The target is a DUF1488 domain-containing protein from Burkholderiaceae.

Target sequence: MADTIEGIWVVHLDGHEAVKFGIKVDSVHHFCVVSKKVLHELSPSGGHKSDLVQEFEQHRELIYEKAAAAIRGGLRGEPLQLNAEVFAS

Starting antibody Fv, numbered sequentially along each chain: VH: EVQLVQSGAEVKKPGESLKISCKGSGYTFTDSFIGWVRQMPGKGLEWMGLIDVSDSLTEYSPSFQGQVTISADKSITTAYLQWSSLKASDTAMYYCARNDFFSPVFFPSWGQGTLVTVSS VL: DIVMTQTPLSSPVTLGQPASISCRSSQSLRYIRGYYLLSWLQQRPGQPPRLLIYEASKRYSGVPDRFSGSGAGTDFTLKISRVEAEDVGVYYCMQTRFLPVTFGGGTKVEIK

All structures and binding effects here are computed rather than measured, and may be mistaken.

## Design 1: Two light-chain loops

What does light Tyr31→His / light Leu99→Val do?

Result: Computed binding goes down sharply. Light Tyr31 hydrogen-bonds to the backbone of target Ile8 and rests against target Val53, while light Leu99 only grazes target Val10. The variant cannot be placed reliably on the target, and neither substitution can be blamed alone.

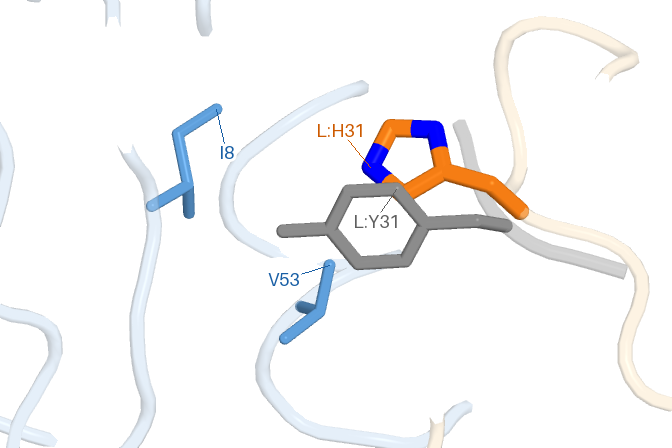
Light Tyr31→His overlaid on the earlier pose, with the old side chain gray, the new one orange, and target Ile8 and Val53 blue. These views use one predicted model apiece and draw its polar contacts as dashes; a bond that most other predictions lack is treated as absent in the text.

## Design 2: A ring on each chain

How does heavy Phe106→His / light Tyr31→Leu fare?

Result: The pair is predicted to be harmless, but brings no clear gain and is not kept. Heavy His106 still lies against target Trp9. Light Leu31 loses the hydrogen bond to target Ile8, but new backbone hydrogen bonds from light Arg30 and Ile32 to target Gln54 may compensate.

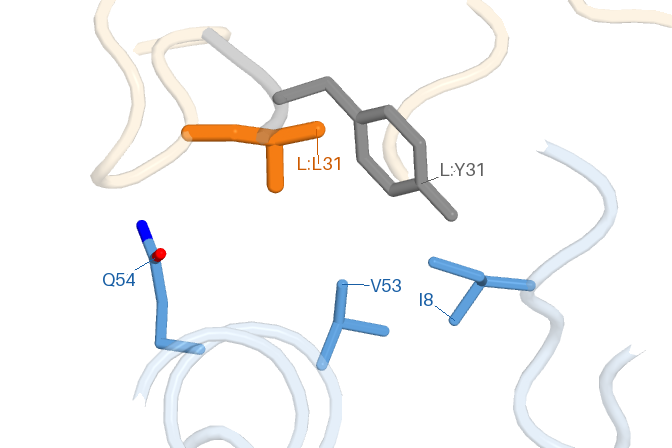
Light Tyr31→Leu beside target Ile8, Val53 and Gln54.

## Design 3: A hydroxyl in CDR-H3

What follows from heavy Phe102→Tyr alone?

Result: Predicted affinity decreases greatly. Heavy Phe102 sits against target Glu6, Gly22, His29 and Phe31. Tyrosine adds only a hydroxyl, which may be crowded or buried without a partner, though there is no dependable model to show this.

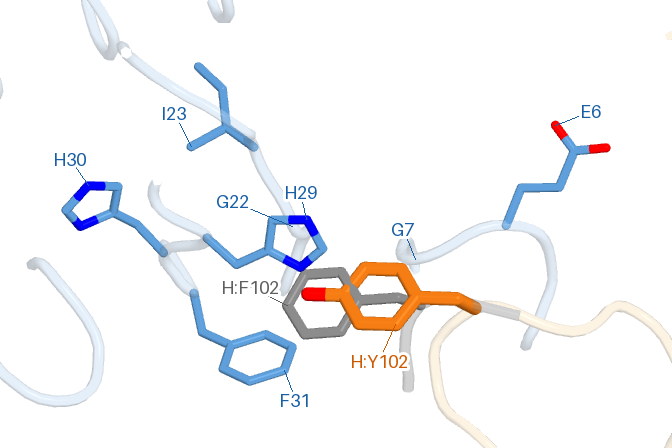
Heavy Phe102→Tyr among target Glu6, Gly22, His29 and Phe31.

## Design 4: Heavy position 54

What happens with heavy Ser54→Leu?

Result: It is predicted to destabilize the complex severely. In CDR-H2, heavy Ser54 hydrogen-bonds to target Lys20 and touches target Phe31. Leucine's side chain cannot make that bond, a plausible cost, although the variant's placement is uncertain.

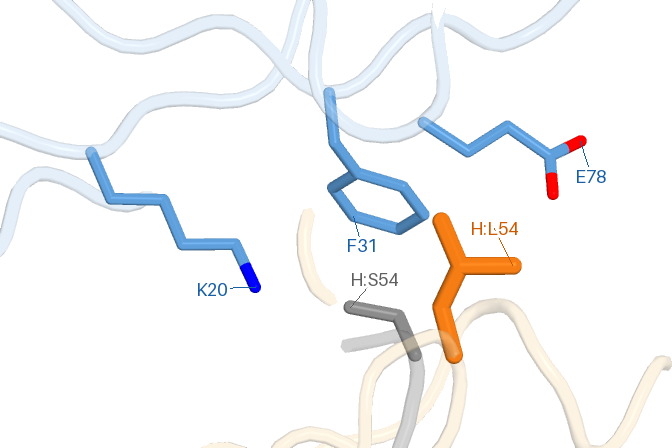
Heavy Ser54→Leu near target Lys20, Phe31 and Glu78.

## Design 5: CDR-H3 and CDR-L1

What should we expect from heavy Phe102→Trp / light Ile32→Ser / light Arg33→Asp?

Result: The combination is predicted to be very harmful. It enlarges the ring facing target Gly22, shortens the side chain against target Glu57, and removes light Arg33's salt bridges to target Asp3 and Glu57. No trustworthy pose emerges, and these effects cannot be separated.

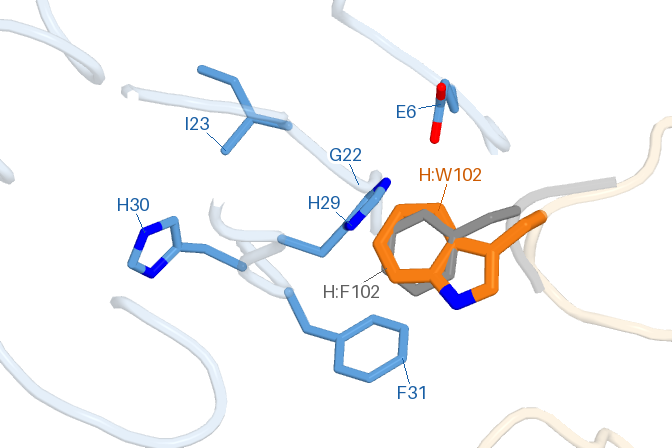
Heavy Phe102→Trp with target Gly22, His29 and Phe31.

## Design 6: Two heavy-chain loops

Where does heavy Ser54→His / heavy Glu59→Asn / heavy Val105→Gln take us?

Result: Predicted affinity increases, and this replaces the start as the working design. Heavy His54 keeps a hydrogen bond to target Lys20, adds one to target Glu78, and lies against target Phe31 and Pro79. A larger residue fits, suggesting that leucine lacks the necessary polarity or shape.

Heavy Gln105 reaches target Trp9, where valine has no lasting contact, while heavy Asn59 gives up the hydrogen bonds to target His12. The gain belongs to the set as a whole.

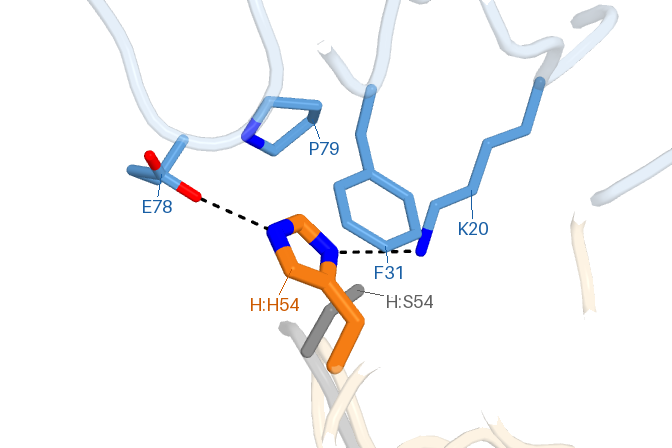
Heavy Ser54→His with target Lys20, Phe31, Glu78 and Pro79.

## Design 7: CDR-H1

How does the complex respond to heavy Asp31→Asn / heavy Phe33→Gly?

Result: Computed binding falls steeply. Heavy Asp31 merely brushes target Phe31, whereas heavy Phe33 presses against target Trp9. Glycine removes that ring and loosens the backbone, making it the likelier cause, but it is not tested alone and the variant's pose is unresolved.

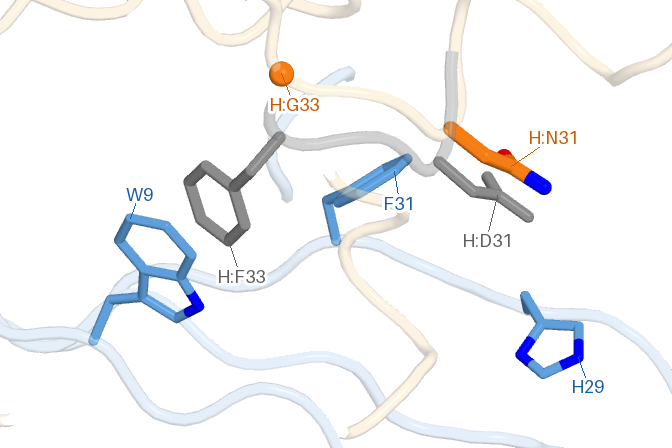
Heavy Asp31→Asn / heavy Phe33→Gly near target Trp9, His29 and Phe31.

## Design 8: Within CDR-H3

What about heavy Phe102→Trp / heavy Pro104→Ala?

Result: The pair is predicted to destabilize the complex greatly. Heavy Trp102 retains the contacts with target Gly22, His29 and Phe31, while heavy Ala104 loses proline's contact with target Glu6. That hardly explains so large a drop. A poorer ring fit or a more flexible loop might contribute.

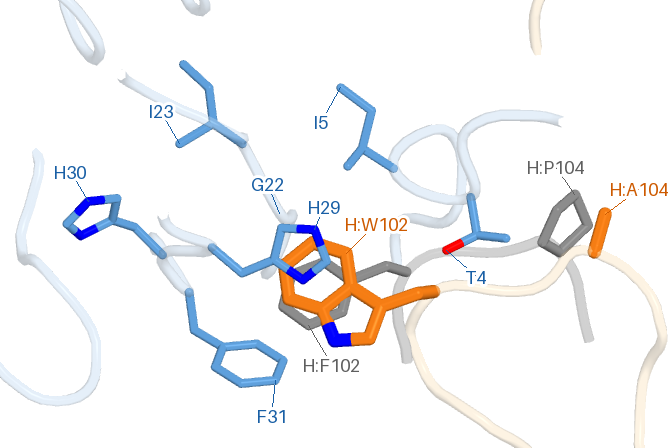
Heavy Phe102→Trp / heavy Pro104→Ala with target Ile5, Gly22, His29 and Phe31.

## Design 9: A charge reversal

What does light Arg33→Asp do on its own?

Result: Computed binding goes up, and the substitution joins the working design. Before the change, light Arg33 pairs with target Glu6 but sits near the positive target Arg60. Aspartate turns that repulsion into a salt bridge and adds a backbone hydrogen bond to target Glu57. This apparently outweighs having the negative target Asp3 and Glu57 nearby. Design 5 carries the same substitution, so a group's outcome need not hold for each member.

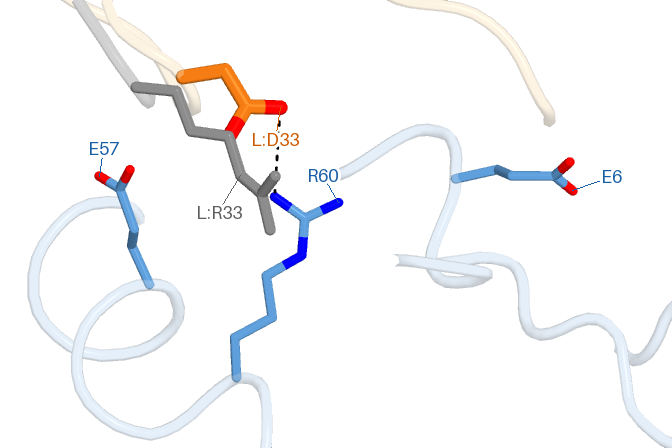
Light Arg33→Asp among target Glu6, Glu57 and Arg60.

## Design 10: Heavy position 107

How much difference does heavy Phe107→Tyr make?

Result: It is predicted to be very harmful. Heavy Phe107 touches target Trp9, and tyrosine does not hold that contact. Heavy Asn99 and Gln105 also lose their packing there as heavy Phe101 and Phe106 gain it, and heavy Gln105 loses its hydrogen bond to target Ile8. The hydroxyl seems to rearrange the loop.

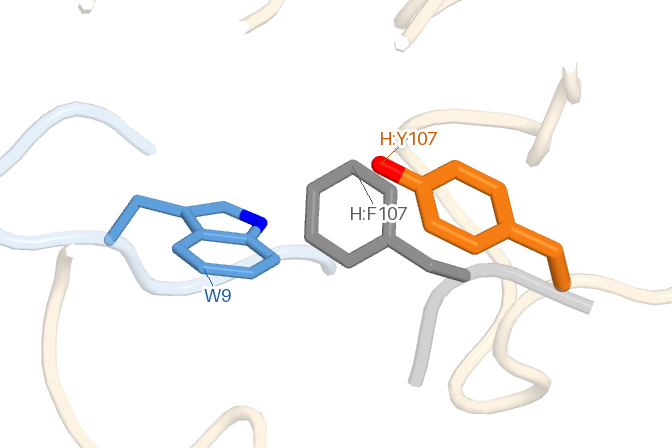
Heavy Phe107→Tyr beside target Trp9.

## Design 11: Smaller side chains

What comes of heavy Phe102→Leu / light Tyr31→His / light Ile32→Thr?

Result: Predicted affinity decreases sharply. Leucine removes the flat ring against target His29 and Phe31, and the light-chain substitutions alter residues covering target Ile8, Val53 and Glu57. Lost packing is a reasonable guess, but no reliable structure supports it.

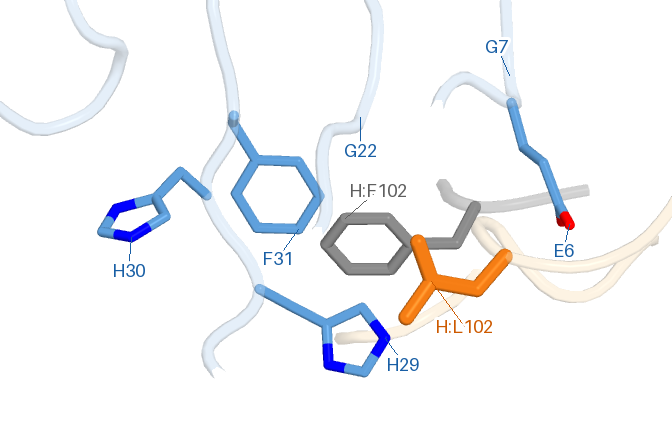
Heavy Phe102→Leu near target Gly22, His29 and Phe31.

## Design 12: Valines and an arginine

How does heavy Phe101→Val / heavy Gln105→Val / light Ile32→Arg compare?

Result: Computed binding drops a long way. In the working design, heavy Phe101 lies across target Lys20, Phe21 and Phe31, and heavy Gln105 hydrogen-bonds to the backbone of target Ile8. Valine offers neither ring nor amide, and arginine adds charge where light Ile32 meets target Ile8 and Glu57. With the pose uncertain, any of these could matter.

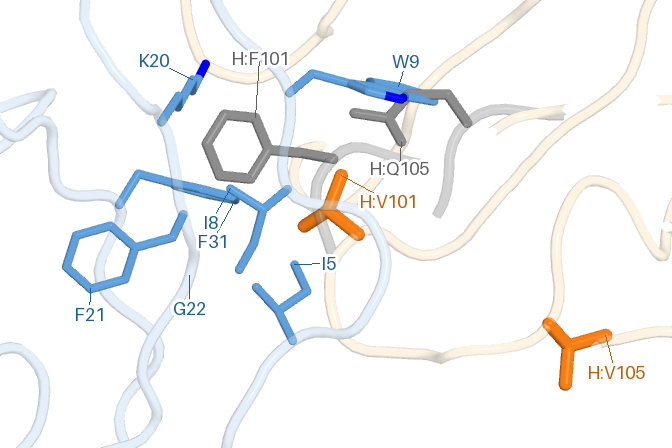
Heavy Phe101→Val / heavy Gln105→Val with target Ile8, Trp9, Lys20, Phe21 and Phe31.

## Design 13: Redistributing bulk

What is the effect of heavy Phe102→Trp / heavy Gln105→Gly / light Ile32→Thr?

Result: The set is predicted to destabilize the complex strongly. Heavy Trp102 keeps the same neighbours, but heavy Gly105 loses the hydrogen bond to target Ile8 and scarcely reaches target Trp9. Light Thr32 no longer touches target Ile8, and light Asp33's salt bridge to target Arg60 disappears. The cost may be shared.

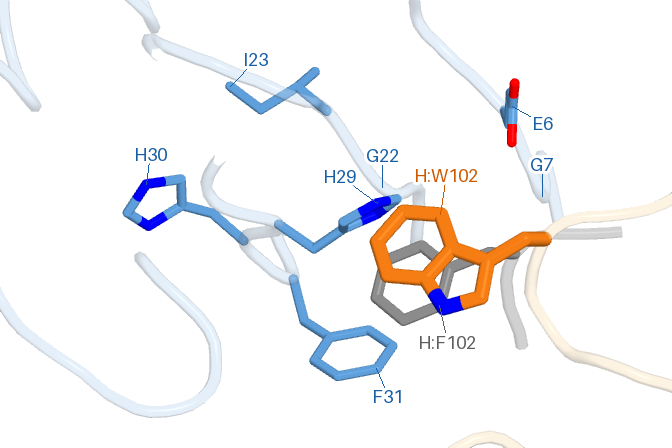
Heavy Phe102→Trp beside target Glu6, Gly22, His29 and Phe31.

## Design 14: Heavy position 59

What happens when heavy Asn59→Glu restores the starting residue?

Result: It is predicted to be helpful and is carried forward. Asparagine only skims target His12. The longer, charged glutamate hydrogen-bonds to both its backbone and side chain and also touches target Val11. Design 6 therefore probably gains despite its asparagine.

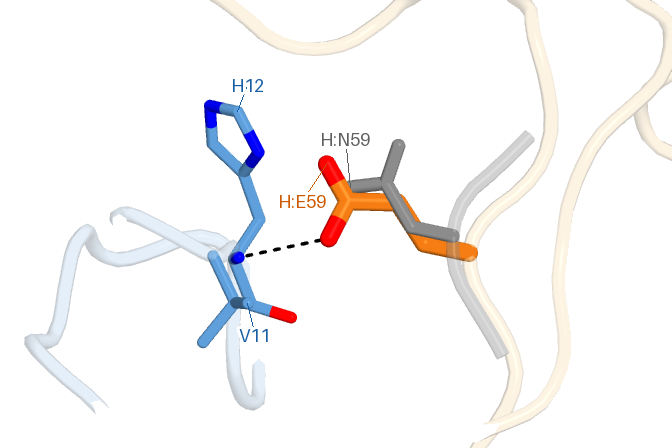
Heavy Asn59→Glu next to target Val11 and His12.

## Design 15: CDR-H1 and CDR-H2

Which way does heavy Phe33→Tyr / heavy Leu50→Val go?

Result: The pair is predicted to stabilize the complex and enters the working design. Direct contacts explain little, since heavy Tyr33 still rests on target Trp9 and heavy Val50 remains at its fringe.

Nearby, target Trp9 gains a backbone hydrogen bond from light Thr96 and packing from light Leu99, while losing such contacts from heavy Phe101 and Asn99. Heavy Gln105 gains a hydrogen bond to the backbone of target Gly7. The tryptophan may settle better between the chains, though neither substitution earns the credit alone.

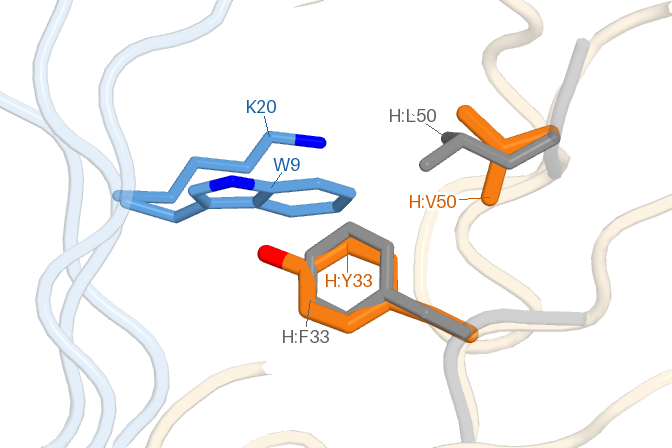
Heavy Phe33→Tyr / heavy Leu50→Val with target Trp9 and Lys20.

## Design 16: Light position 32

What does light Ile32→Thr do by itself?

Result: Predicted affinity is essentially unchanged, and isoleucine stays. Both branched side chains lie against target Glu57. This suggests that the other substitutions drive the losses in designs 11 and 13, although the background differs.

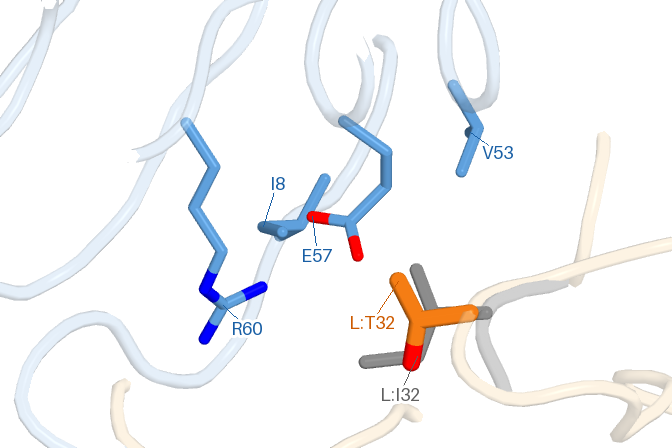
Light Ile32→Thr near target Ile8, Val53, Glu57 and Arg60.

## What the target wants

Design 15 ranks highest, with predicted binding far above the start. It carries heavy Phe33→Tyr / heavy Leu50→Val / heavy Ser54→His / heavy Val105→Gln / light Arg33→Asp.

Its sequence: VH: EVQLVQSGAEVKKPGESLKISCKGSGYTFTDSYIGWVRQMPGKGLEWMGVIDVHDSLTEYSPSFQGQVTISADKSITTAYLQWSSLKASDTAMYYCARNDFFSPQFFPSWGQGTLVTVSS VL: DIVMTQTPLSSPVTLGQPASISCRSSQSLRYIDGYYLLSWLQQRPGQPPRLLIYEASKRYSGVPDRFSGSGAGTDFTLKISRVEAEDVGVYYCMQTRFLPVTFGGGTKVEIK

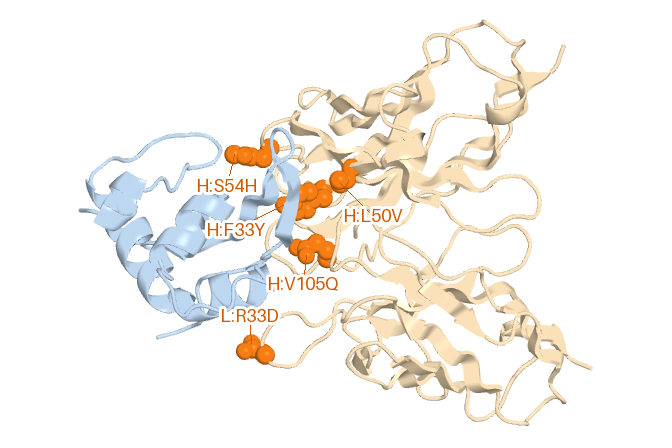
The whole final complex, with the target pale blue, the binder pale orange, and side chains that differ from the start as orange spheres.

The predictions favor surrounding target Trp9 with heavy Tyr33, Gln105 and Phe107 and light Thr96 and Leu99. They also favor phenylalanines at heavy 101 and 102 over the strands bearing target Lys20 to Gly22, His29 and Phe31.

Around this packing, they favor matched polar partners: heavy Asp52 and Asp55 for target Lys20, heavy His54 for target Glu78, heavy Glu59 for target His12, and light Arg97 for target Asp51. Light Tyr31 and heavy Gln105 hydrogen-bond to the target backbone. Aspartate is preferred to arginine at light 33, perhaps through relief of repulsion, since its salt bridge to target Arg60 is absent from the final model. Light 32 accepts isoleucine or threonine.

The predictions argue most clearly against tyrosine at heavy 102 or 107, leucine at heavy 54, and asparagine in place of heavy Glu59. Other replacements of heavy Phe102, smaller residues at heavy 33, 101, 104 or 105, and histidine at light 31 also look unfavorable, but that evidence comes only from combined substitutions.